Design notes: an 85-residue minibinder against a bacterial monooxygenase

The target is an antibiotic biosynthesis monooxygenase from Propionibacteriaceae, possibly one domain of a longer protein.

Target sequence: MSYQVIAQYRARPDTADQVAELLPRLAAASRTEAGCQAYTVNRDLEDTARFVIVETYRTAEDLATHRETEHFNEIAVGQIIPLLAHREVSAGQLDPV

Starting binder sequence: SPLFEEVKDWSPENRELFINYELFQRYKKSKSFEEFLEGLSGEQLEFLRRRLREGRTNPYKGGKSYSKEEREQMLRDAERAIAAQ

A model of the two together, with the target as the first chain:
Amino acid sequence: MSYQVIAQYRARPDTADQVAELLPRLAAASRTEAGCQAYTVNRDLEDTARFVIVETYRTAEDLATHRETEHFNEIAVGQIIPLLAHREVSAGQLDPV
Amino acid sequence: SPLFEEVKDWSPENRELFINYELFQRYKKSKSFEEFLEGLSGEQLEFLRRRLREGRTNPYKGGKSYSKEEREQMLRDAERAIAAQ
């Protein structure tokens, strides 16, 4: 059983490349978490200010742990979120089969 | 306060995350939790109290998660600081 997160980011027009540089660093750090099963960053080919992040965790508690990490707070909250025009996050449990 | 004004036009979730991050950056630089609370405006104290009452973690003590007991003590201290205003 796993828990999926889909985060949709839209950078401001002048910050898109900076967001693109920061997201791989967040992804690499997030993959070191025992509860993180997958963390992928996707940049929209047509609207290059738009990013989709797909994350998978073993449990909802592991997502809560992710949001308490130093890398989430220093990179995602402290550096990326101030550069965004929009951030939308959805999460749900994936069926086991 | 200037922090709340800076983020007033952000989404509610982004405001919540950023304000919490900024307050705990200040806590990291403080000598104690009591000193940290003394530096907060009433608006900032109310934000912190609400976060603590909701059981939400403020994770920044060198990467350490706070225990339930530690968060409960932080809540009592924040409520005391609000009452003293």
């Amino acid at each position: 059983m796993s828990y999926q997160v889909i985060a949709q980011y839209r950078a401001r027009p002048d910050t898109a490349d900076q967001v693109a540089e920061l997201l791989p660093r967040l992804a690499a750090a997030s993959r070191t978490e025992a509860g993180c099963q997958a963390y992928t960053v996707n940049r929209d080919l047509e609207d290059t200010a738009r990013f989709v992040i797909v994350e998978t965790y073993r449990t909802a508690e592991d997502l809560a742990t992710h949001r308490e990490t130093e890398h989430f707070n220093e990179i995602a909250v402290g550096q990326i979120i101030p550069l965004l025009a929009h951030r939308e996050v959805s999460a749900g449990q994936l069926d086991p089969v | 306060s200037p922090l709340f004004e800076e983020v007033k036009d952000w989404s509610p979730e982004n405001r919540e995350l950023f304000i919490n991050y900024e307050l705990f950056q200040r806590y990291k630089k403080s000598k104690s939790f009591e000193e940290f609370l003394e530096g907060l405006s009433g608006e900032q104290l109310e934000f912190l109290r609400r976060r603590l009452r909701e059981g939400r973690t403020n994770p920044y003590k060198g990467g350490k998660s706070y225990s339930k007991e530690e968060r409960e003590q932080m809540l009592r201290d924040a409520e005391r600081a609000i009452a003293a205003q």

Structures and binding outcomes alike are computed here; nothing has been measured.

The first variant carries F18->W and Y21->E, both in the binder's second helix. As a result of these substitutions, predicted affinity toward the target is lost, and the parent sequence stays as it is. In the parent, F18 lies against target P82, while Y21 covers target N73, E74, V77 and G78. The model finds no dependable placement for the variant, so its new contacts cannot be read. A likely factor is that E21 brings a negative charge to a spot beside target E74, which is also negative.

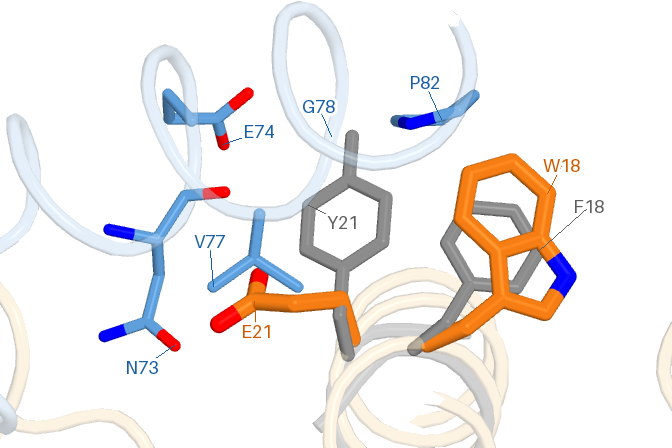
Close-up of Y21->E and F18->W laid onto the earlier design's pose, with old side chains gray, new ones orange, and target N73, E74, V77, G78 and P82 blue. Dashes in these pictures mark polar contacts in a single prediction; some don't hold up in repeat predictions, and the text doesn't count them.

Next come N20->Q in the second helix and N58->F in a loop. For the N20->Q, N58->F variant, the interface with the target is predicted to bind better, and both substitutions pass into the new parent sequence. N20 has no steady contact; Q20 hydrogen-bonds through its side chain to the backbone of target R67 and to target N73. F58 touches nothing steadily, as N58 did before it. The binder also shifts: F24 now packs on target E70 and E74, and R56 forms a salt bridge with target E68, while N14 loses I81 and R87 and Y21 loses E74. Glutamine's extra length probably helps it reach, though the two substitutions are not separated.

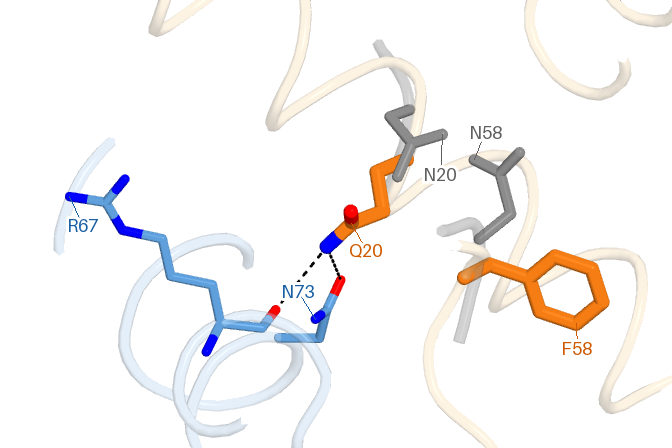
Close-up of N20->Q and N58->F, with target R67 and N73.

The following variant combines F24->L, K28->A, R56->D and Y60->W. If the binder is given these substitutions, it will likely bind the target much worse, so the parent sequence is kept. There, F24 packs on target E70, N73 and E74, K28 pairs with E74, R56 pairs with E68 and also rests on A64, and Y60 only grazes E68. No trustworthy pose emerges for the variant. The probable trouble is charge: K28->A removes a positive partner from E74, and R56->D puts a negative group where E68 had a positive one.

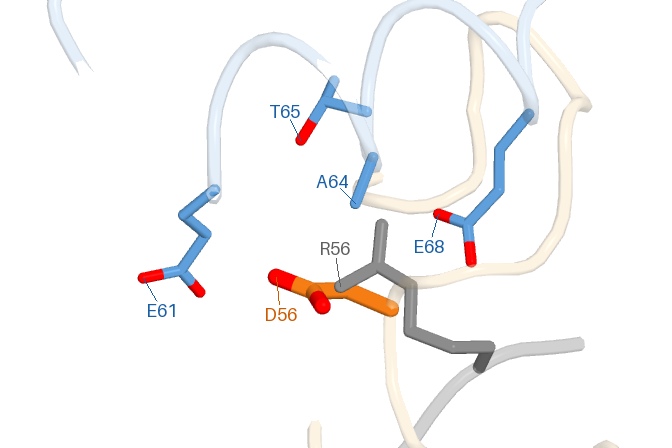
Close-up of R56->D laid onto the earlier design's pose, with target E61, A64, T65 and E68.

K28->E and R56->E are tried together. In the model, this pair renders the binder far less sticky toward the target, and the parent sequence again stands. K28 in the second helix and R56 in the loop normally form salt bridges with target E74 and E68. Once more the predicted placement is too uncertain to show what the new residues do. Both substitutions reverse a charge opposite an acidic target residue, so repulsion in place of attraction is a reasonable inference.

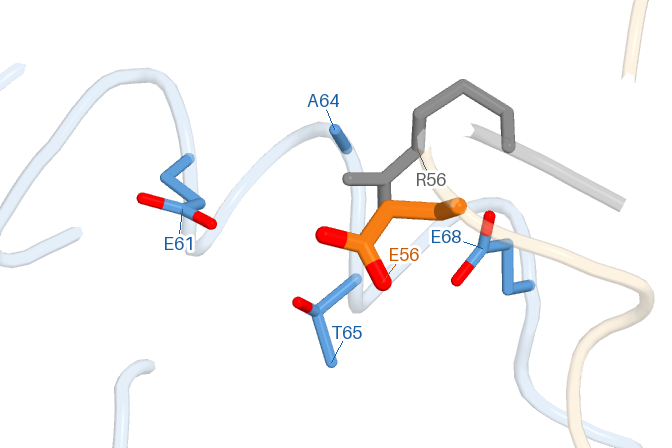
Close-up of R56->E laid onto the earlier design's pose, with target E61, A64, T65 and E68.

Now F18->V and F24->Y, both in the second helix. As a result of these substitutions, a large gain in affinity toward the target is predicted, and the variant becomes the parent sequence. V18 gives up the contact F18 had with target V77. Y24 still packs on target N73 and E74, no longer on E70, and adds a hydrogen bond to E74. Elsewhere, W10 reaches L84, N14 hydrogen-bonds to the backbone of R87, and L17 packs on I81. Tyrosine keeps the aromatic ring and adds a polar group that suits an acidic neighbor, which may contribute; F18->V arrives alongside it, so the credit is shared.

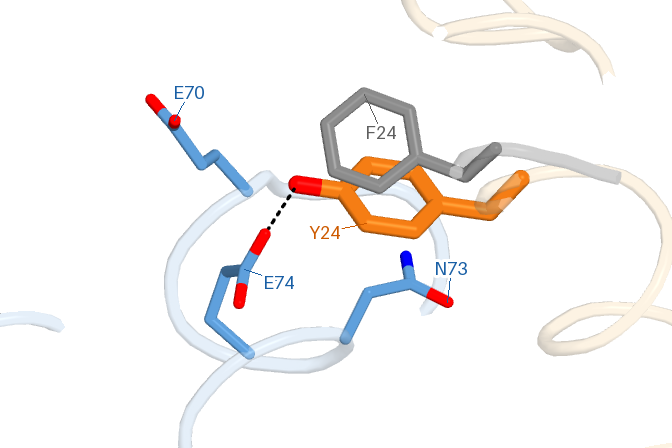
Close-up of F24->Y, with target E70, N73 and E74.

Three loop substitutions follow: R56->Y, F58->M and Y60->A. For this variant, the interface with the target is expected to bind far worse, and the parent sequence is retained. Before the change, R56 forms salt bridges with target E61 and E68, hydrogen-bonds to T65 and packs on A64. Y56 only brushes E68. F58 loses its packing on E68 when it becomes methionine, A60 makes no steady contact, and L17 comes away from V77 and I81. The clearest likely cost is that uncharged tyrosine cannot replace arginine's pairing with two acids.

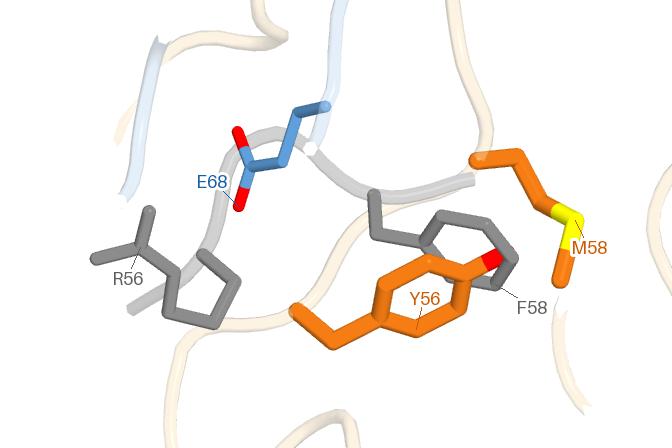
Close-up of R56->Y and F58->M, the old binder laid onto the new pose, with target E68.

The next variant has L3->F in the first helix and Y21->F, Y24->P and K28->R in the second. If the binder is given these substitutions, it will likely bind the target much worse; the parent sequence does not change. L3 packs on target P82, Y21 on N73, V77 and G78, and Y24 on N73 and E74 with a hydrogen bond to E74, while K28 pairs with E74. The variant's pose is not reliable enough to compare. K28->R at least preserves the charge, so suspicion falls more on Y24->P, since proline tends to disrupt a helix.

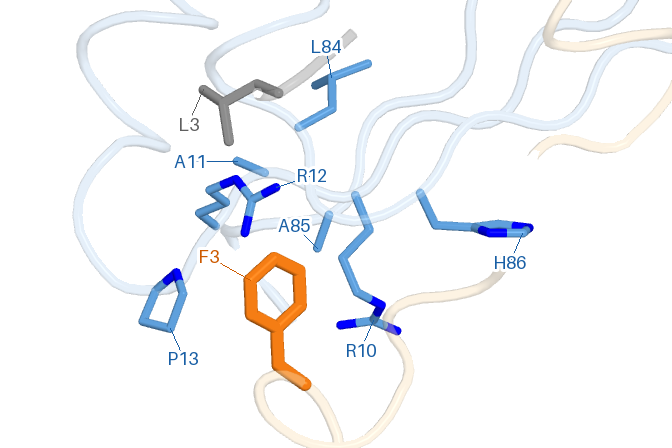
Close-up of L3->F laid onto the earlier design's pose, with target R10, A11, R12, P13, L84, A85 and H86.

N14->D in the second helix is paired with T57->A in a loop. In the model, the two render the binder far less sticky toward the target, so neither is carried forward. N14 hydrogen-bonds to target R87 and to its backbone; D14 forms a salt bridge with R87 instead. T57 loses a hydrogen bond to E68, and A57 merely skims that residue. W10 picks up I81 but leaves L84, A85 and H86, and Y60 gains T69. An acid facing arginine is sound chemistry, and these contacts do not explain so large a predicted loss.

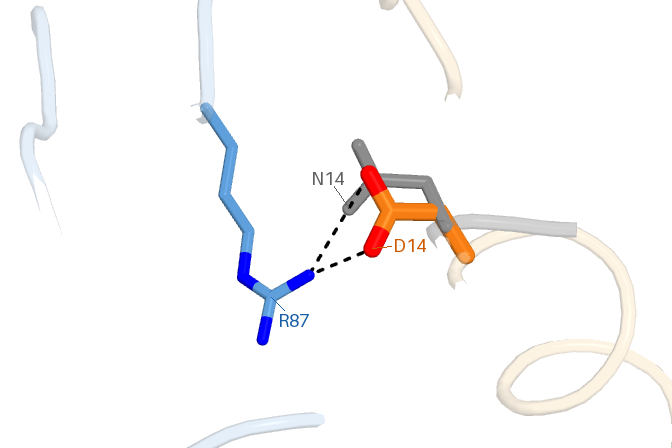
Close-up of N14->D, with target R87.

E6->F, E13->K and K28->P form the next variant. As a result of these substitutions, affinity toward the target is predicted to be heavily lost, and the parent sequence holds. E6, in the first helix, has no steady contact to lose. E13 forms salt bridges with target R67 and R87, and K28 with E74. The model cannot place the variant with confidence. A lysine at 13 would set like charges against two arginines, which probably hurts, as would the loss of K28's charge.

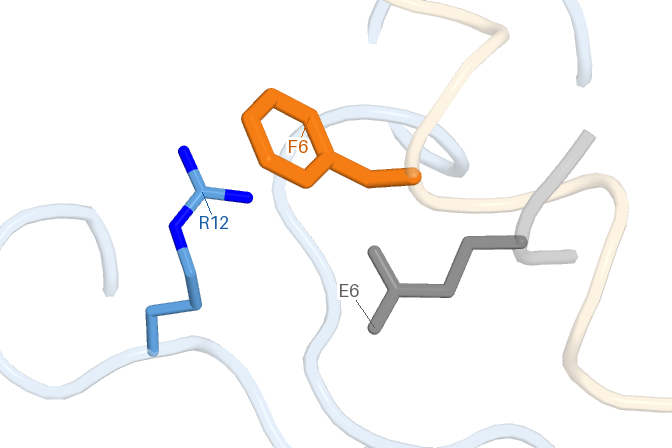
Close-up of E6->F laid onto the earlier design's pose, with target R12.

N14->D and T57->A return, now joined by E6->K and S65->P. For this four-substitution variant, the interface with the target is predicted to bind better, and all four enter the parent sequence. K6 sits close to the like-charged target R12, yet packs on P82 and hydrogen-bonds to the backbone of L84. D14 again pairs with R87, A57 again grazes E68, and P65, like S65, has no steady contact. W10 gains I81, while F4 leaves V77 and P82 and V7 leaves I81. Tested on the same parent without E6->K and S65->P, the other two looked much worse, so this added pair appears to make the difference. Lysine's new contacts are a plausible part of it.

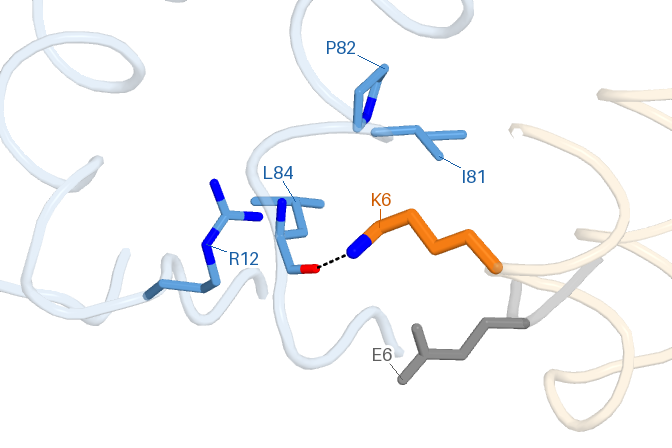
Close-up of E6->K, with target R12, I81, P82 and L84.

The next variant takes V18->I in the second helix with A57->V and Y60->H in loops. If the binder is given these substitutions, it will likely bind the target worse, and the parent sequence remains. I18 lightly touches target V77 and I81, where V18 touched V77 alone. V57 hydrogen-bonds to E68 through its own backbone. H60 brushes E70 instead of E68 and T69. Q25 gains a hydrogen bond to E74, and P59 packs on T69 and E70, but Y24 loses its packing on E70 and E74 and R51 its salt bridge with E68. Those losses beside acidic residues may outweigh the gains.

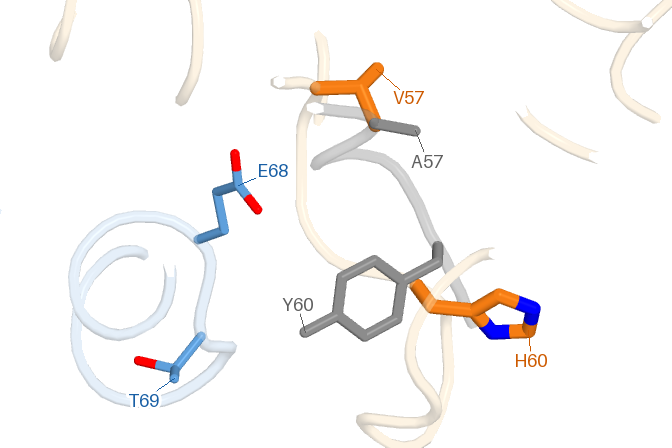
Close-up of Y60->H and A57->V, with target E68 and T69.

V18->Y and Q20->K are both in the second helix. In the model, they render the binder less sticky toward the target, and the parent sequence is kept. Y18 packs on target V77 and P82, and K20 forms a salt bridge with E68, but Q20's hydrogen bonds to N73 and the backbone of R67 disappear. The binder shifts: L3 and K6 leave P82, while W10 reaches P82, E13 pairs with R87 and D14 packs on I81. With fresh contacts offsetting lost ones, the list does not settle why the prediction falls.

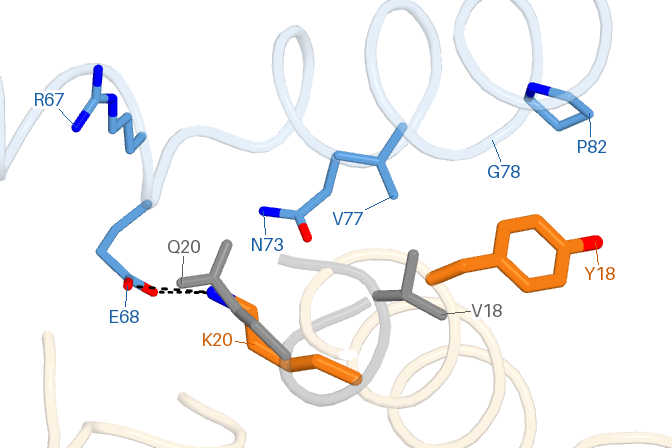
Close-up of Q20->K and V18->Y, with target R67, E68, N73, V77, G78 and P82.

L17->M and Y21->T, again in the second helix, come next. As a result of these substitutions, affinity toward the target is predicted to be largely lost, and the parent sequence stays. M17 keeps L17's contact with target F72 and adds V77 and R87. T21 hydrogen-bonds to N73 and still packs on N73 and V77, but no longer on G78. R56 also loses its salt bridge with E68. Threonine is much smaller than tyrosine and has no ring, so thinner cover at 21 is one likely cause.

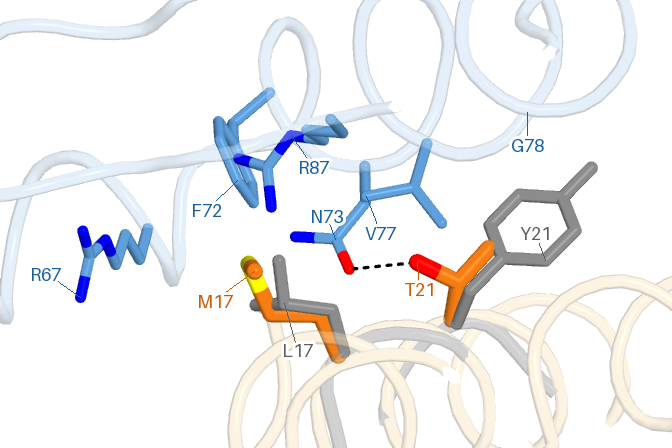
Close-up of L17->M and Y21->T, with target R67, F72, N73, V77, G78 and R87.

The next pair is D14->K and Q20->G. For this variant, the interface with the target is predicted to bind far worse, leaving the parent sequence in place. D14 forms a salt bridge with target R87, and Q20 hydrogen-bonds to N73 and to the backbone of R67. The variant has no well-defined modelled pose. Even so, K14 would present a positive charge to a positive residue, and glycine has no side chain with which to replace glutamine's bonds.

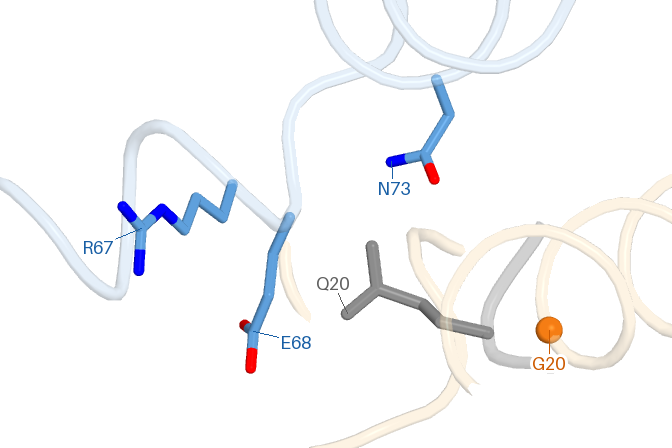
Close-up of Q20->G laid onto the earlier design's pose, with target R67, E68 and N73.

R26->L in the second helix accompanies S41->T in a loop. If the binder is given these substitutions, it will likely bind the target no differently, and the parent sequence is not replaced. None of the residues, old or new, has a steady target contact. The one recorded change is that Y24 stops packing on target E70. Positions away from the interface would be expected to matter little.

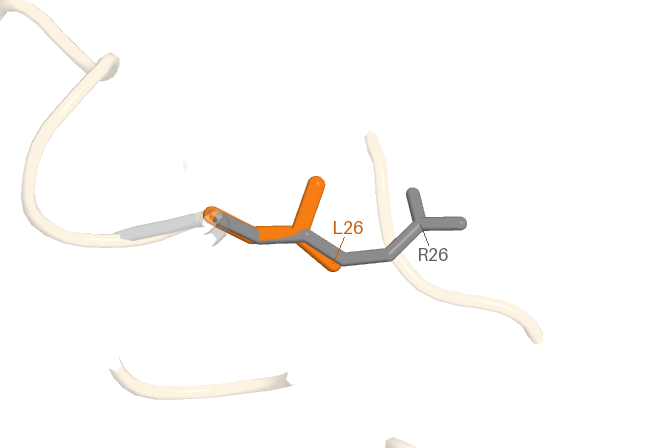
Close-up of R26->L, with no target residue close enough to be drawn.

K6->E in the first helix is combined with L17->M in the second. In the model, this renders the binder far less sticky toward the target, so the parent sequence is unchanged. E6 forms a salt bridge with target R12, but K6's packing on P82 and hydrogen bond to the backbone of L84 are gone. M17 holds F72 and adds R87, and F4 packs on V77. The new salt bridge evidently does not rescue the prediction; losing lysine's other contacts may matter more, though L17->M is not ruled out.

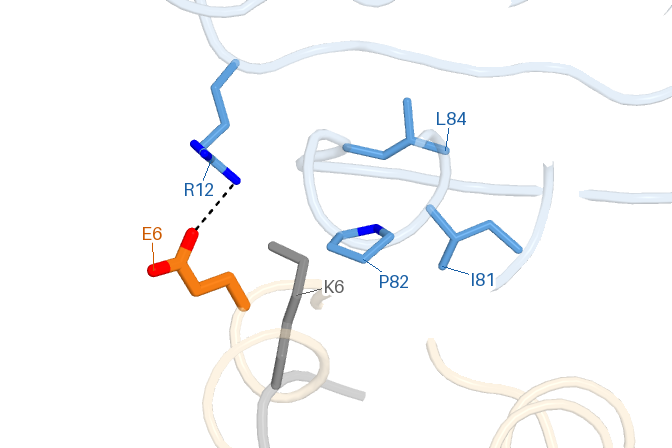
Close-up of K6->E, with target R12, I81, P82 and L84.

Q25->L and Y27->A in the second helix are tried with P59->L in a loop. As a result of these substitutions, affinity toward the target is predicted to be gained, and all three join the parent sequence. Q25 only grazes target E74, and L25 does not hold even that; positions 27 and 59 lack steady contacts before and after. The gains are elsewhere: R56 pairs with E61 and packs on E68, and Y60 hydrogen-bonds to the backbone of E68. How the new residues bring this about is not visible in the contacts.

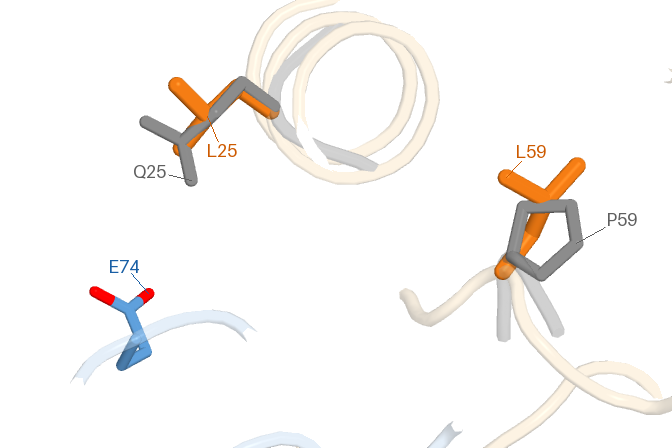
Close-up of P59->L and Q25->L, with target E74.

This last variant is the overall best, and it is predicted to bind far better than the starting design.

Final binder sequence: SPLFEKVKDWSPEDRELVIQYELYLRAKKSKSFEEFLEGLSGEQLEFLRRRLREGRAFLYKGGKPYSKEEREQMLRDAERAIAAQ

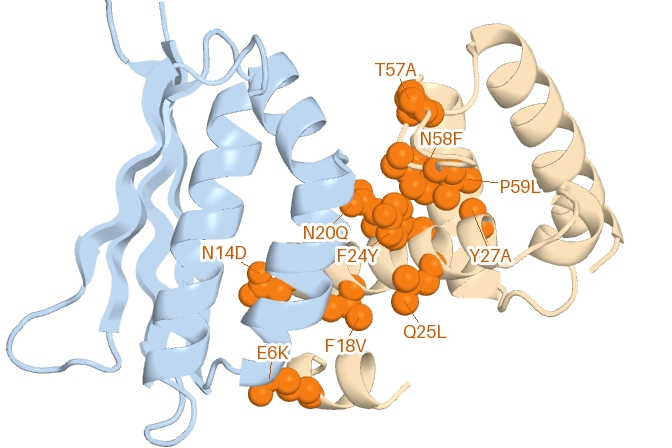
The whole final complex, target pale blue and binder pale orange, with side chains that differ from the start shown as orange spheres.

What this target wants, according to the predictions, is first of all positive charge against its acidic stretch. K28 faces target E74, R56 faces E61 and E68, and R51 faces E68. Every variant that replaces K28 or R56 is predicted to do much worse, always in company with other substitutions; K28->R is among them, so even a like-charged swap is unproven.

Near target R87 the need reverses. D14 supplies a negative partner, but its benefit is seen only together with E6->K and S65->P. Lysine at 14 or 13 is best avoided.

Between these charged regions, the second helix needs polar reach and aromatic cover. Q20 serves target N73 and the backbone of R67, and neither lysine nor glycine replaces it successfully. Y21 covers N73, V77 and G78; glutamate, phenylalanine and threonine all appear in losing variants. Y24 combines a ring with hydrogen bonds to E70 and E74, whereas leucine and proline fall in losing company. L17 meets F72, and methionine there fares badly twice, never alone.

At the other edge, L3, K6 and W10 meet a mostly greasy patch of I81, P82 and L84. Position 18 seems to prefer modest valine, since tryptophan, isoleucine and tyrosine all come with predicted losses. In the loop, F58 and Y60 rest on E68, and their tested replacements do no better. Most of these lessons come from combined substitutions, so they are leanings of the model, to be checked one position at a time.